# Mutating a nanobody against ribosomal protein L7AE

The target is the large-subunit ribosomal protein L7AE from Eubacteriaceae.

Target sequence: MLDELKAGIVVVGTRQTVKTVKANEARLVYLAKDADGHITDEVESACKNNNVEIIYVDSMEDLGQACGIERKTAAAALLKE

Starting nanobody, numbered sequentially along the chain: QVQLVESGGGVVQAGGSLRLSCAASGSTSGIDRMAWYRQAPGNVRRLVAAISTGNGATNYEDSVRGRFTISRDNAENTVSLQMNSLKPEDTAIYYCNVRRTFNAGVTVKLSWGQGTQVTVSS

A model of the two together, with the target as the first chain:
């Protein structure tokens, strides 16, 4: 599930994720299930409008750890090759 | 590309100690964090300990705090994990990890070792 984060180049953070999706540079988006609703709405809307798949992660702590960030992370984008 | 080689894993009795080592080579510029993660069967890979290459700040998972010590070689590019007072629940595959950052910290690339097994018998 998070295996693609292990080898890929990742943009971290909600603002940067949405920007990456809108620029058609995201292959996948990871979204934490426990993020604030307004964050999840924004990310989901951007992904839907741009046909980008979302992988949900149980918590912001789990997503942060997967990205190598020592703090909670709501969203991240895996870049296209 | 960064290549990571772990060593030091093995089998040890509860209460014992092990020291893991990881050497990074290849395109090592831009490494700003070195870390150890572990994965027990049926679980996700989780952070154990991390160290900043800049200021040396460390971060530990609560279950290992006070028992494990992460350190890095001042010369560069080697990270170690001293594991003391080992418990059966520490049994896992331990993975070395380095983080490189680009584009003013916006973009992250992680590199991983192949893993080394640590087994703590009771």
């Amino acid at each position: 599930m998070l295996d693609e984060l292990k080898a890929g180049i990742v943009v971290v953070g909600t603002r940067q994720t949405v920007k990456t999706v809108k620029a058609n540079e995201a292959r996948l988006v990871y979204l934490a299930k426990d993020a604030d609703g307004h964050i999840t709405d924004e990310v989901e809307s951007a992904c839907k409008n741009n046909n980008v798949e979302i992988i949900y992660v149980d918590s912001m702590e789990d997503l942060g750890q997967a990205c190598g960030i020592e703090r909670k992370t709501a969203a991240a984008a895996l870049l296209k090759e | 590309q960064v290549q990571l080689v772990e060593s030091g894993g093995g089998v040890v009795q509860a209460g014992g100690s092990l020291r893991l080592s990881c050497a990074a080579s290849g395109s090592t510029s831009g490494i700003d964090r070195m870390a150890w993660y572990r994965q027990a069967p049926g679980n996700v890979r989780r952070l154990v300990a991390a160290i900043s290459t800049g200021n040396g700040a460390t971060n530990y998972e609560d279950s290992v705090r006070g028992r494990f010590t992460i350190s890095r070689d001042n010369a560069e590019n080697t990270v170690s994990l001293q594991m003391n007072s080992l418990k059966p629940e520490d049994t896992a595959i331990y993975y070395c990890n380095v983080r490189r950052t680009f584009n003013a910290g916006v973009t992250v690339k992680l590199s991983w070792g192949q893993g080394t097994q640590v087994t703590v018998s009771s």

All structures and binding effects described here are predicted by computer, not measured at the bench.

## Design 1

Q: In the binder's CDR3, V108 pairs its backbone with target V10 and rests against V12, while T107 grazes target residues I9 to V11. G30 in CDR1 makes no lasting contact. What does G30->N + T107->I + V108->L do?

A: Predicted binding is weaker. No reliable pose emerges, and the loss cannot be assigned to any one mutation.

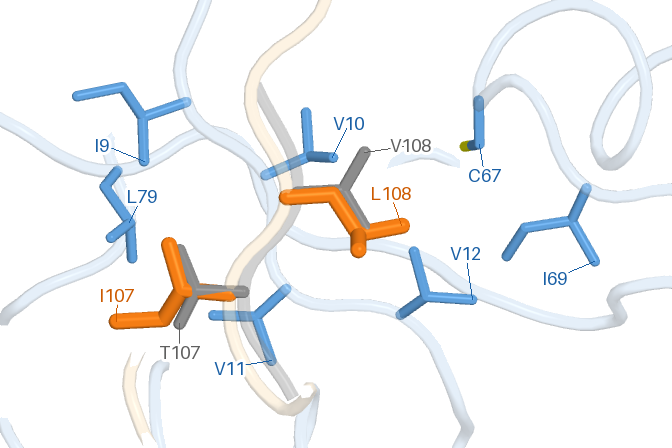
V108->L and T107->I near target I9 to V12, with old side chains gray, new ones orange and target residues blue. Each close-up shows one of several predicted models, with close polar atoms joined by dashes; only those that persist from model to model count as bonds in the text.

## Design 2

Q: Binder R99, in CDR3, forms a salt bridge with target E70 and a hydrogen bond to the G68 backbone. How does R99->T fare?

A: Predicted binding is essentially unchanged, and the parent sequence stays. Threonine's contacts are uncertain, but the positive charge here appears dispensable.

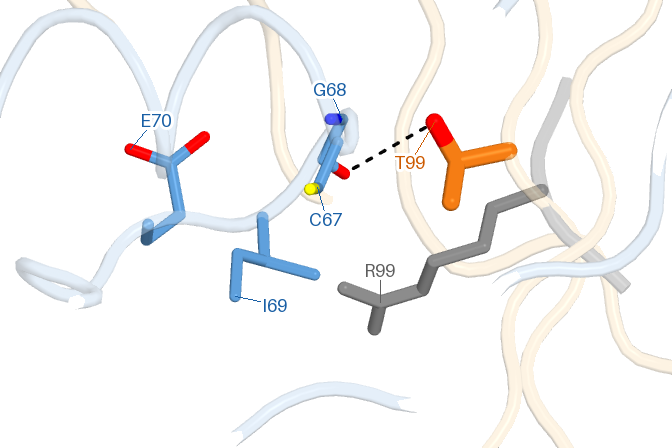
R99->T beside target G68 and E70.

## Design 3

Q: L110 in the binder's CDR3 lies against target C67 and G68, where a helix ends. What happens with L110->W?

A: Predicted affinity falls. There is no dependable pose to inspect, though the indole ring may be too bulky for this spot.

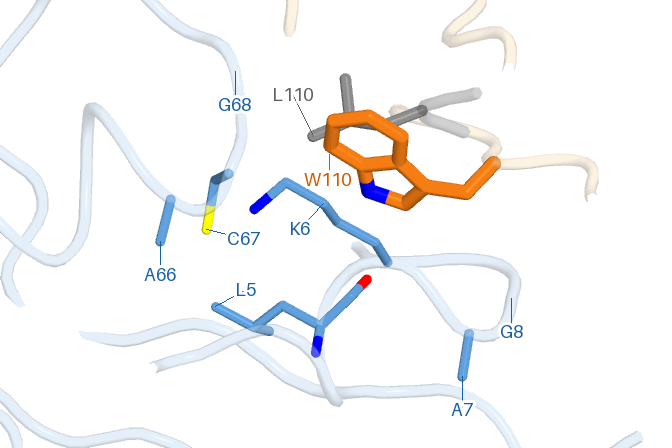
L110->W among target K6, A66, C67 and G68.

## Design 4

Q: What if L110->A shortens that same binder leucine beside target C67 and G68?

A: This design also ranks worse, with its placement unresolved. A methyl group probably gives up leucine's packing and offers nothing in exchange.

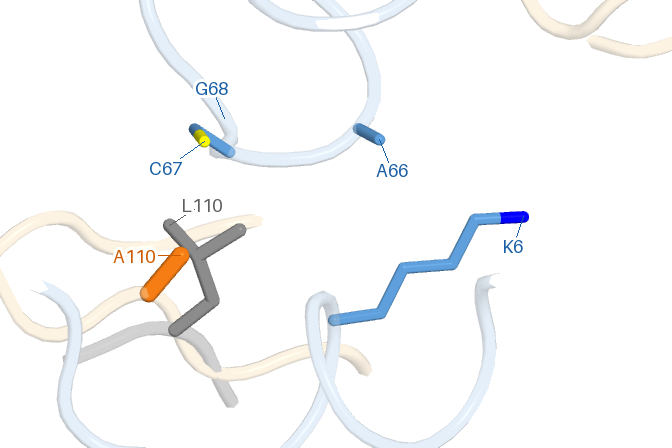
L110->A near target C67 and G68.

## Design 5

Q: Binder K109 hydrogen-bonds to the backbone of target A7, and its neighbor L110 touches target C67 and G68. What follows from K109->Y + L110->F?

A: The pair is predicted to diminish binding, and the new contacts are unclear. A poorly fitting ring at 110 would echo the tryptophan result, but tyrosine could also be responsible.

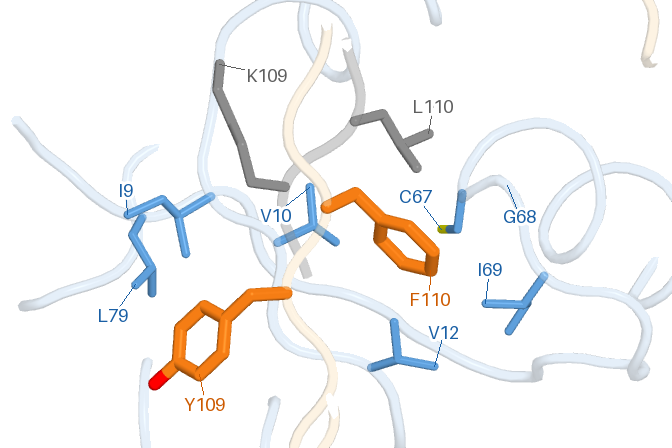
K109->Y and L110->F with target I9, V10, C67 and G68.

## Design 6

Q: Binder V108 meets target V10 through its backbone and also packs against V12. What does removing its side chain with V108->G do?

A: Predicted binding is reduced, and no clear pose is found. Glycine can still form backbone hydrogen bonds, so lost packing or a floppier strand is the likely cost.

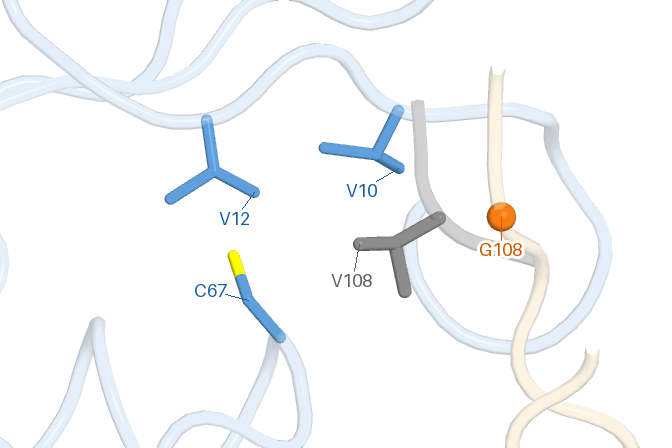
V108->G overlaid on the parent's pose, near target V10, V12 and C67.

## Design 7

Q: V106 in CDR3 pairs backbones with target V12 and leans on Q16, while binder R99 engages target G68 and E70. How does R99->N + V106->S compare?

A: It ranks worse, without a trustworthy pose. Since threonine can replace R99, suspicion falls on reduced packing by the small serine, although asparagine may contribute.

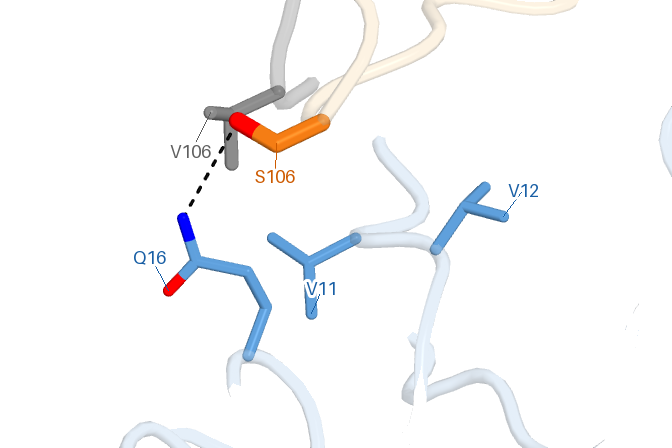
V106->S beside target V11, V12 and Q16.

## Design 8

Q: Binder residues 106 to 108 run along the target strand from I9 to V12, with T107 only brushing it. What comes of V106->I + T107->D + V108->T?

A: Predicted affinity drops, so the starting nanobody remains the parent sequence. The geometry is uncertain. Added charge and polarity may suit this hydrophobic strand poorly, but the mutations are not separated.

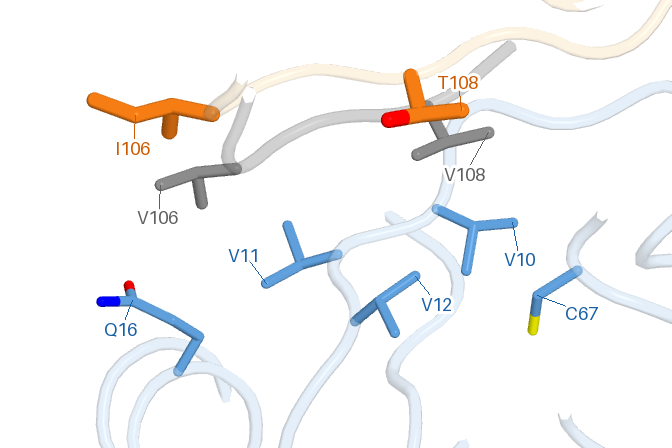
V106->I and V108->T overlaid on the parent's pose, near target V10, V12 and Q16.

## Design 9

Q: Binder L110 offers target C67 and G68 only a nonpolar surface. What does an amide do there, with L110->Q?

A: Predicted binding is stronger, and this becomes the parent sequence. Q110 hydrogen-bonds to the backbone of target A66. Helix ends often expose backbone carbonyls, which may explain why a slender donor suits the site.

Elsewhere, binder K109 gains packing against target A7 and G8. In the framework, R45 no longer sits near the like-charged target K6, and Y37 loses its bond to the target Q65 backbone.

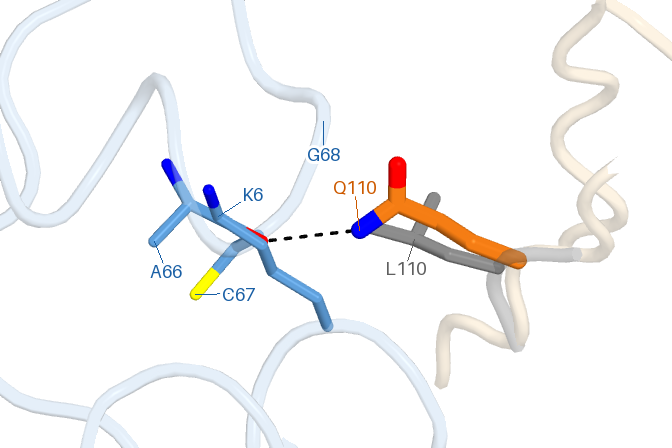
L110->Q with target K6, A66, C67 and G68.

## Design 10

Q: R33 in CDR1 lies against target G68 and forms a salt bridge with E70, which N59 in CDR2 just touches. What is the effect of R33->S + N59->D?

A: Predicted affinity falls sharply, and no convincing pose remains. Removing a positive charge and adding a negative one near target E70 plausibly turns attraction into repulsion, though each mutation's share is unknown.

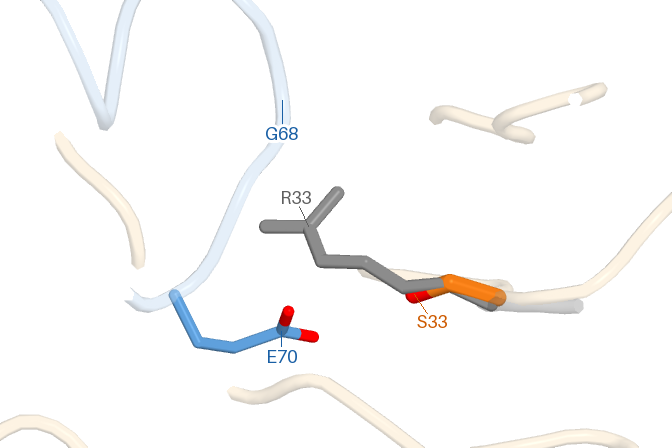
R33->S near target G68 and E70.

## Design 11

Q: Binder R33 pairs with target E70, while A50 in CDR2 scarcely reaches it. What happens when R33->Y + A50->R relocates the arginine?

A: Predicted binding is much weaker, with no settled pose. Net charge is preserved, so the arginine's placement may matter, or either new side chain may crowd the interface.

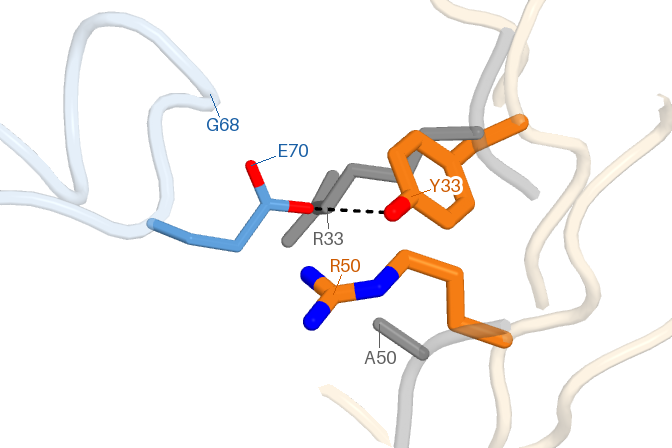
R33->Y and A50->R near target G68 and E70.

## Design 12

Q: Binder R99 still contacts target G68 and E70, and binder V106 contacts target V12 and Q16. Where does R99->T + V106->Y rank?

A: It ranks far better, and both mutations enter the parent sequence. T99 gives up the salt bridge but keeps the bond to target G68 and packs against it. Y106 retains valine's partners. Binder R33 adds a bond to the target G68 backbone and contact with I69, binder N59 hydrogen-bonds to target E70, and binder K109 loses its packing against target A7.

R99->T alone is neutral in the starting nanobody, which points to tyrosine or the combination. The ring may cover target Q16 more fully than valine does.

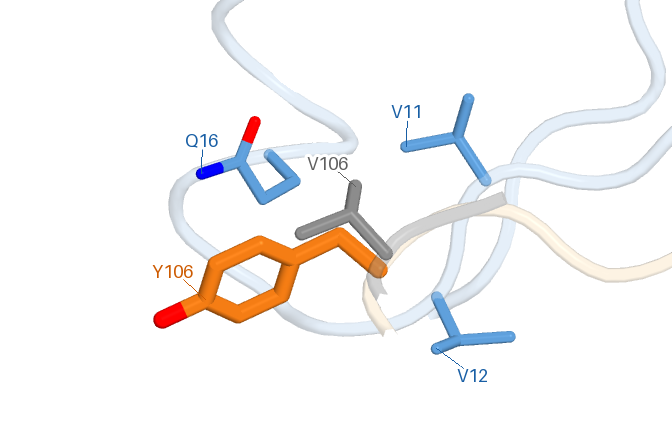
V106->Y beside target V11, V12 and Q16.

## Design 13

Q: D32 in CDR1 has no persistent target contact. What does neutralizing it with D32->N do?

A: Predicted binding is about the same, and the mutation is not kept. N32 likewise finds no partner, and a new contact between binder Q110 and target K6 brings no evident benefit.

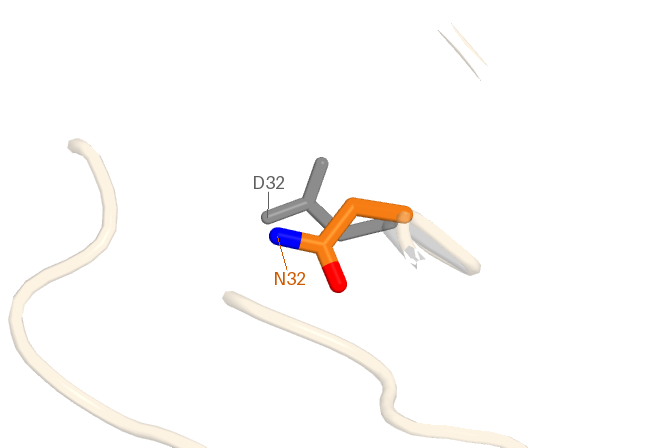
D32->N, with no target residue close enough to draw.

## Design 14

Q: Binder T99 sits against target G68, and binder Y106 against target Q16 while pairing with V12. How does T99->Y + Y106->H turn out?

A: Predicted binding is greatly reduced, and the contacts cannot be read reliably. Tyrosine might crowd the target loop, or the smaller, more polar histidine might pack less well.

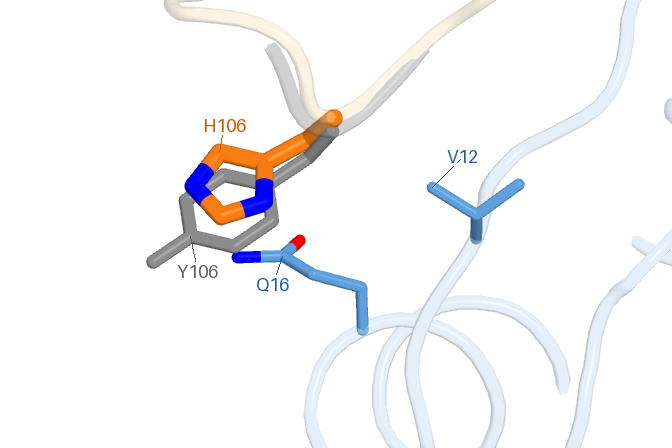
Y106->H near target V12 and Q16.

## Design 15

Q: Binder V108 now both hydrogen-bonds with and rests on target V10. What does V108->F change?

A: Predicted affinity holds roughly level, so the parent sequence stands. F108 keeps the backbone bond and packs against target V12 and I69, while binder R33 gains a bond to target Q65. The site apparently has room for a ring without needing one.

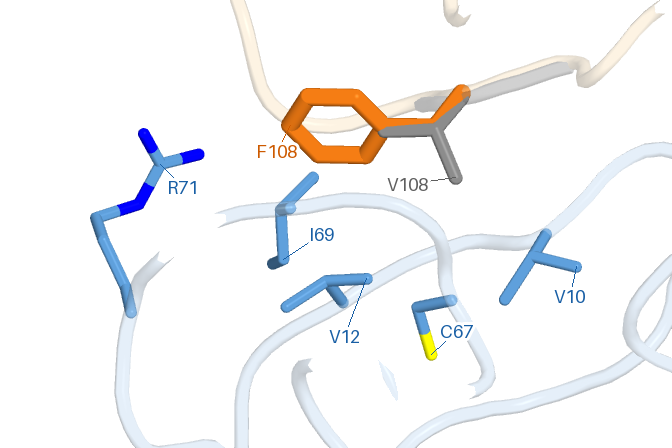
V108->F among target V10, V12 and I69.

## Design 16

Q: Neither T28 in CDR1 nor A104 in CDR3 steadily touches the target, whereas binder V108 contacts target V10. What about T28->I + A104->G + V108->F?

A: The trio is predicted to boost binding and becomes the parent sequence. F108 again reaches target V12 and I69, binder R33 bonds to target Q65, and binder Q110 touches target K6.

These contacts all appear in neutral designs too, and I28 and G104 make no steady ones, so contacts do not explain the gain. Glycine might ease the CDR3 turn.

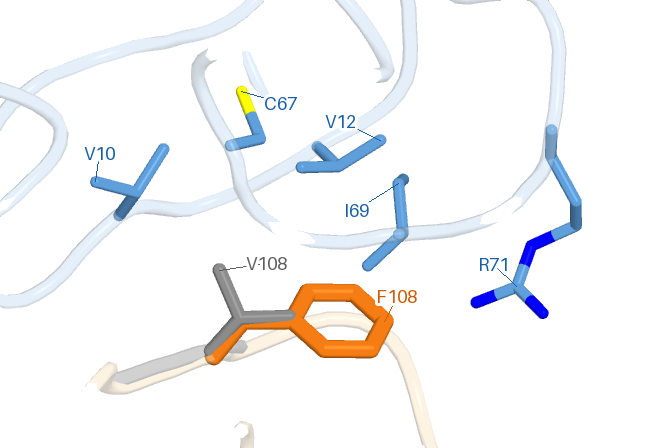
V108->F with target V10, V12, C67 and I69.

## Design 17

Q: Binder F108 lies against target V12 and I69. Binder Q110 bonds to the target A66 and C67 backbones and touches K6 and G68. What results from F108->I + Q110->L?

A: The design ranks far worse and is set aside. I108 keeps the ring's partners and adds target C67, but L110 retains only packing against C67. Binder K109 also loses target G8 and I9, and binder R33 loses target Q65. Glutamine's missing hydrogen bonds are a likely cause, consistent with design 9, though isoleucine may share the blame.

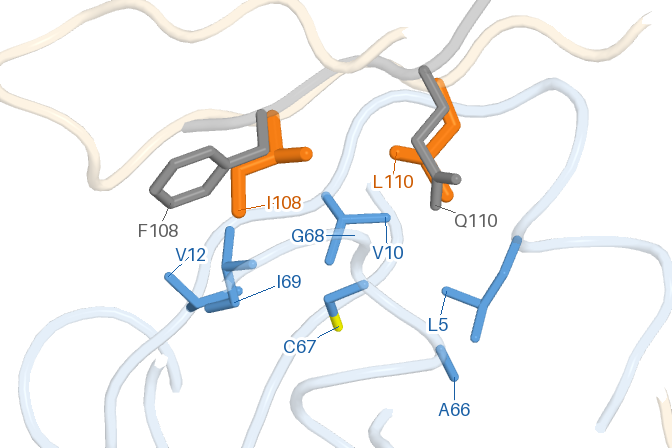
F108->I and Q110->L near target V12, A66, C67 and I69.

## What this target wants

The overall best is design 16, whose predicted binding is far stronger than the starting nanobody's. It carries T28->I + R99->T + A104->G + V106->Y + V108->F + L110->Q.

Final sequence: QVQLVESGGGVVQAGGSLRLSCAASGSISGIDRMAWYRQAPGNVRRLVAAISTGNGATNYEDSVRGRFTISRDNAENTVSLQMNSLKPEDTAIYYCNVTRTFNGGYTFKQSWGQGTQVTVSS

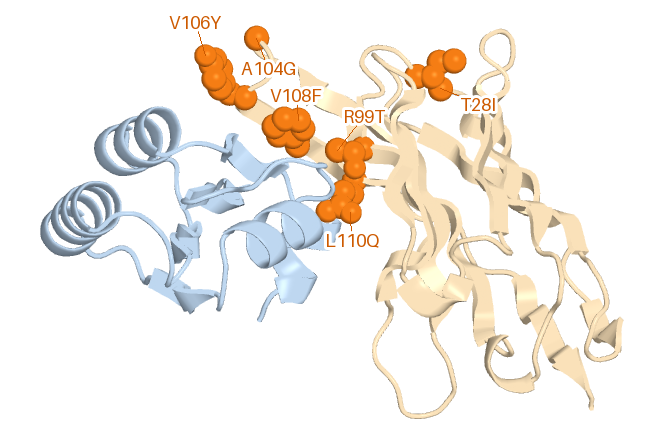
The final complex, with the target pale blue, the binder pale orange and side chains that differ from the start as orange spheres.

The predictions favor a CDR3 that pairs its backbone with target V10 and V12, extended by binder K109 and W112 bonding to the backbone of target A7 and K6. Along this stretch they favor tyrosine at 106 against target Q16, a hydrophobic valine or phenylalanine at 108, and glutamine at 110 to hydrogen-bond with the target's helix end.

At the target loop from G68 to E70, the preferred arrangement has binder R33 supplying the salt bridge, N59 a neutral hydrogen-bonding partner, and a compact T99 against target G68.

The predictions argue against glycine at 108 and against alanine or tryptophan at 110. With less certainty, because the mutations come in groups, they also disfavor replacing R33, adding acids at 59 or 107, and placing serine or histidine at 106 or tyrosine at 99.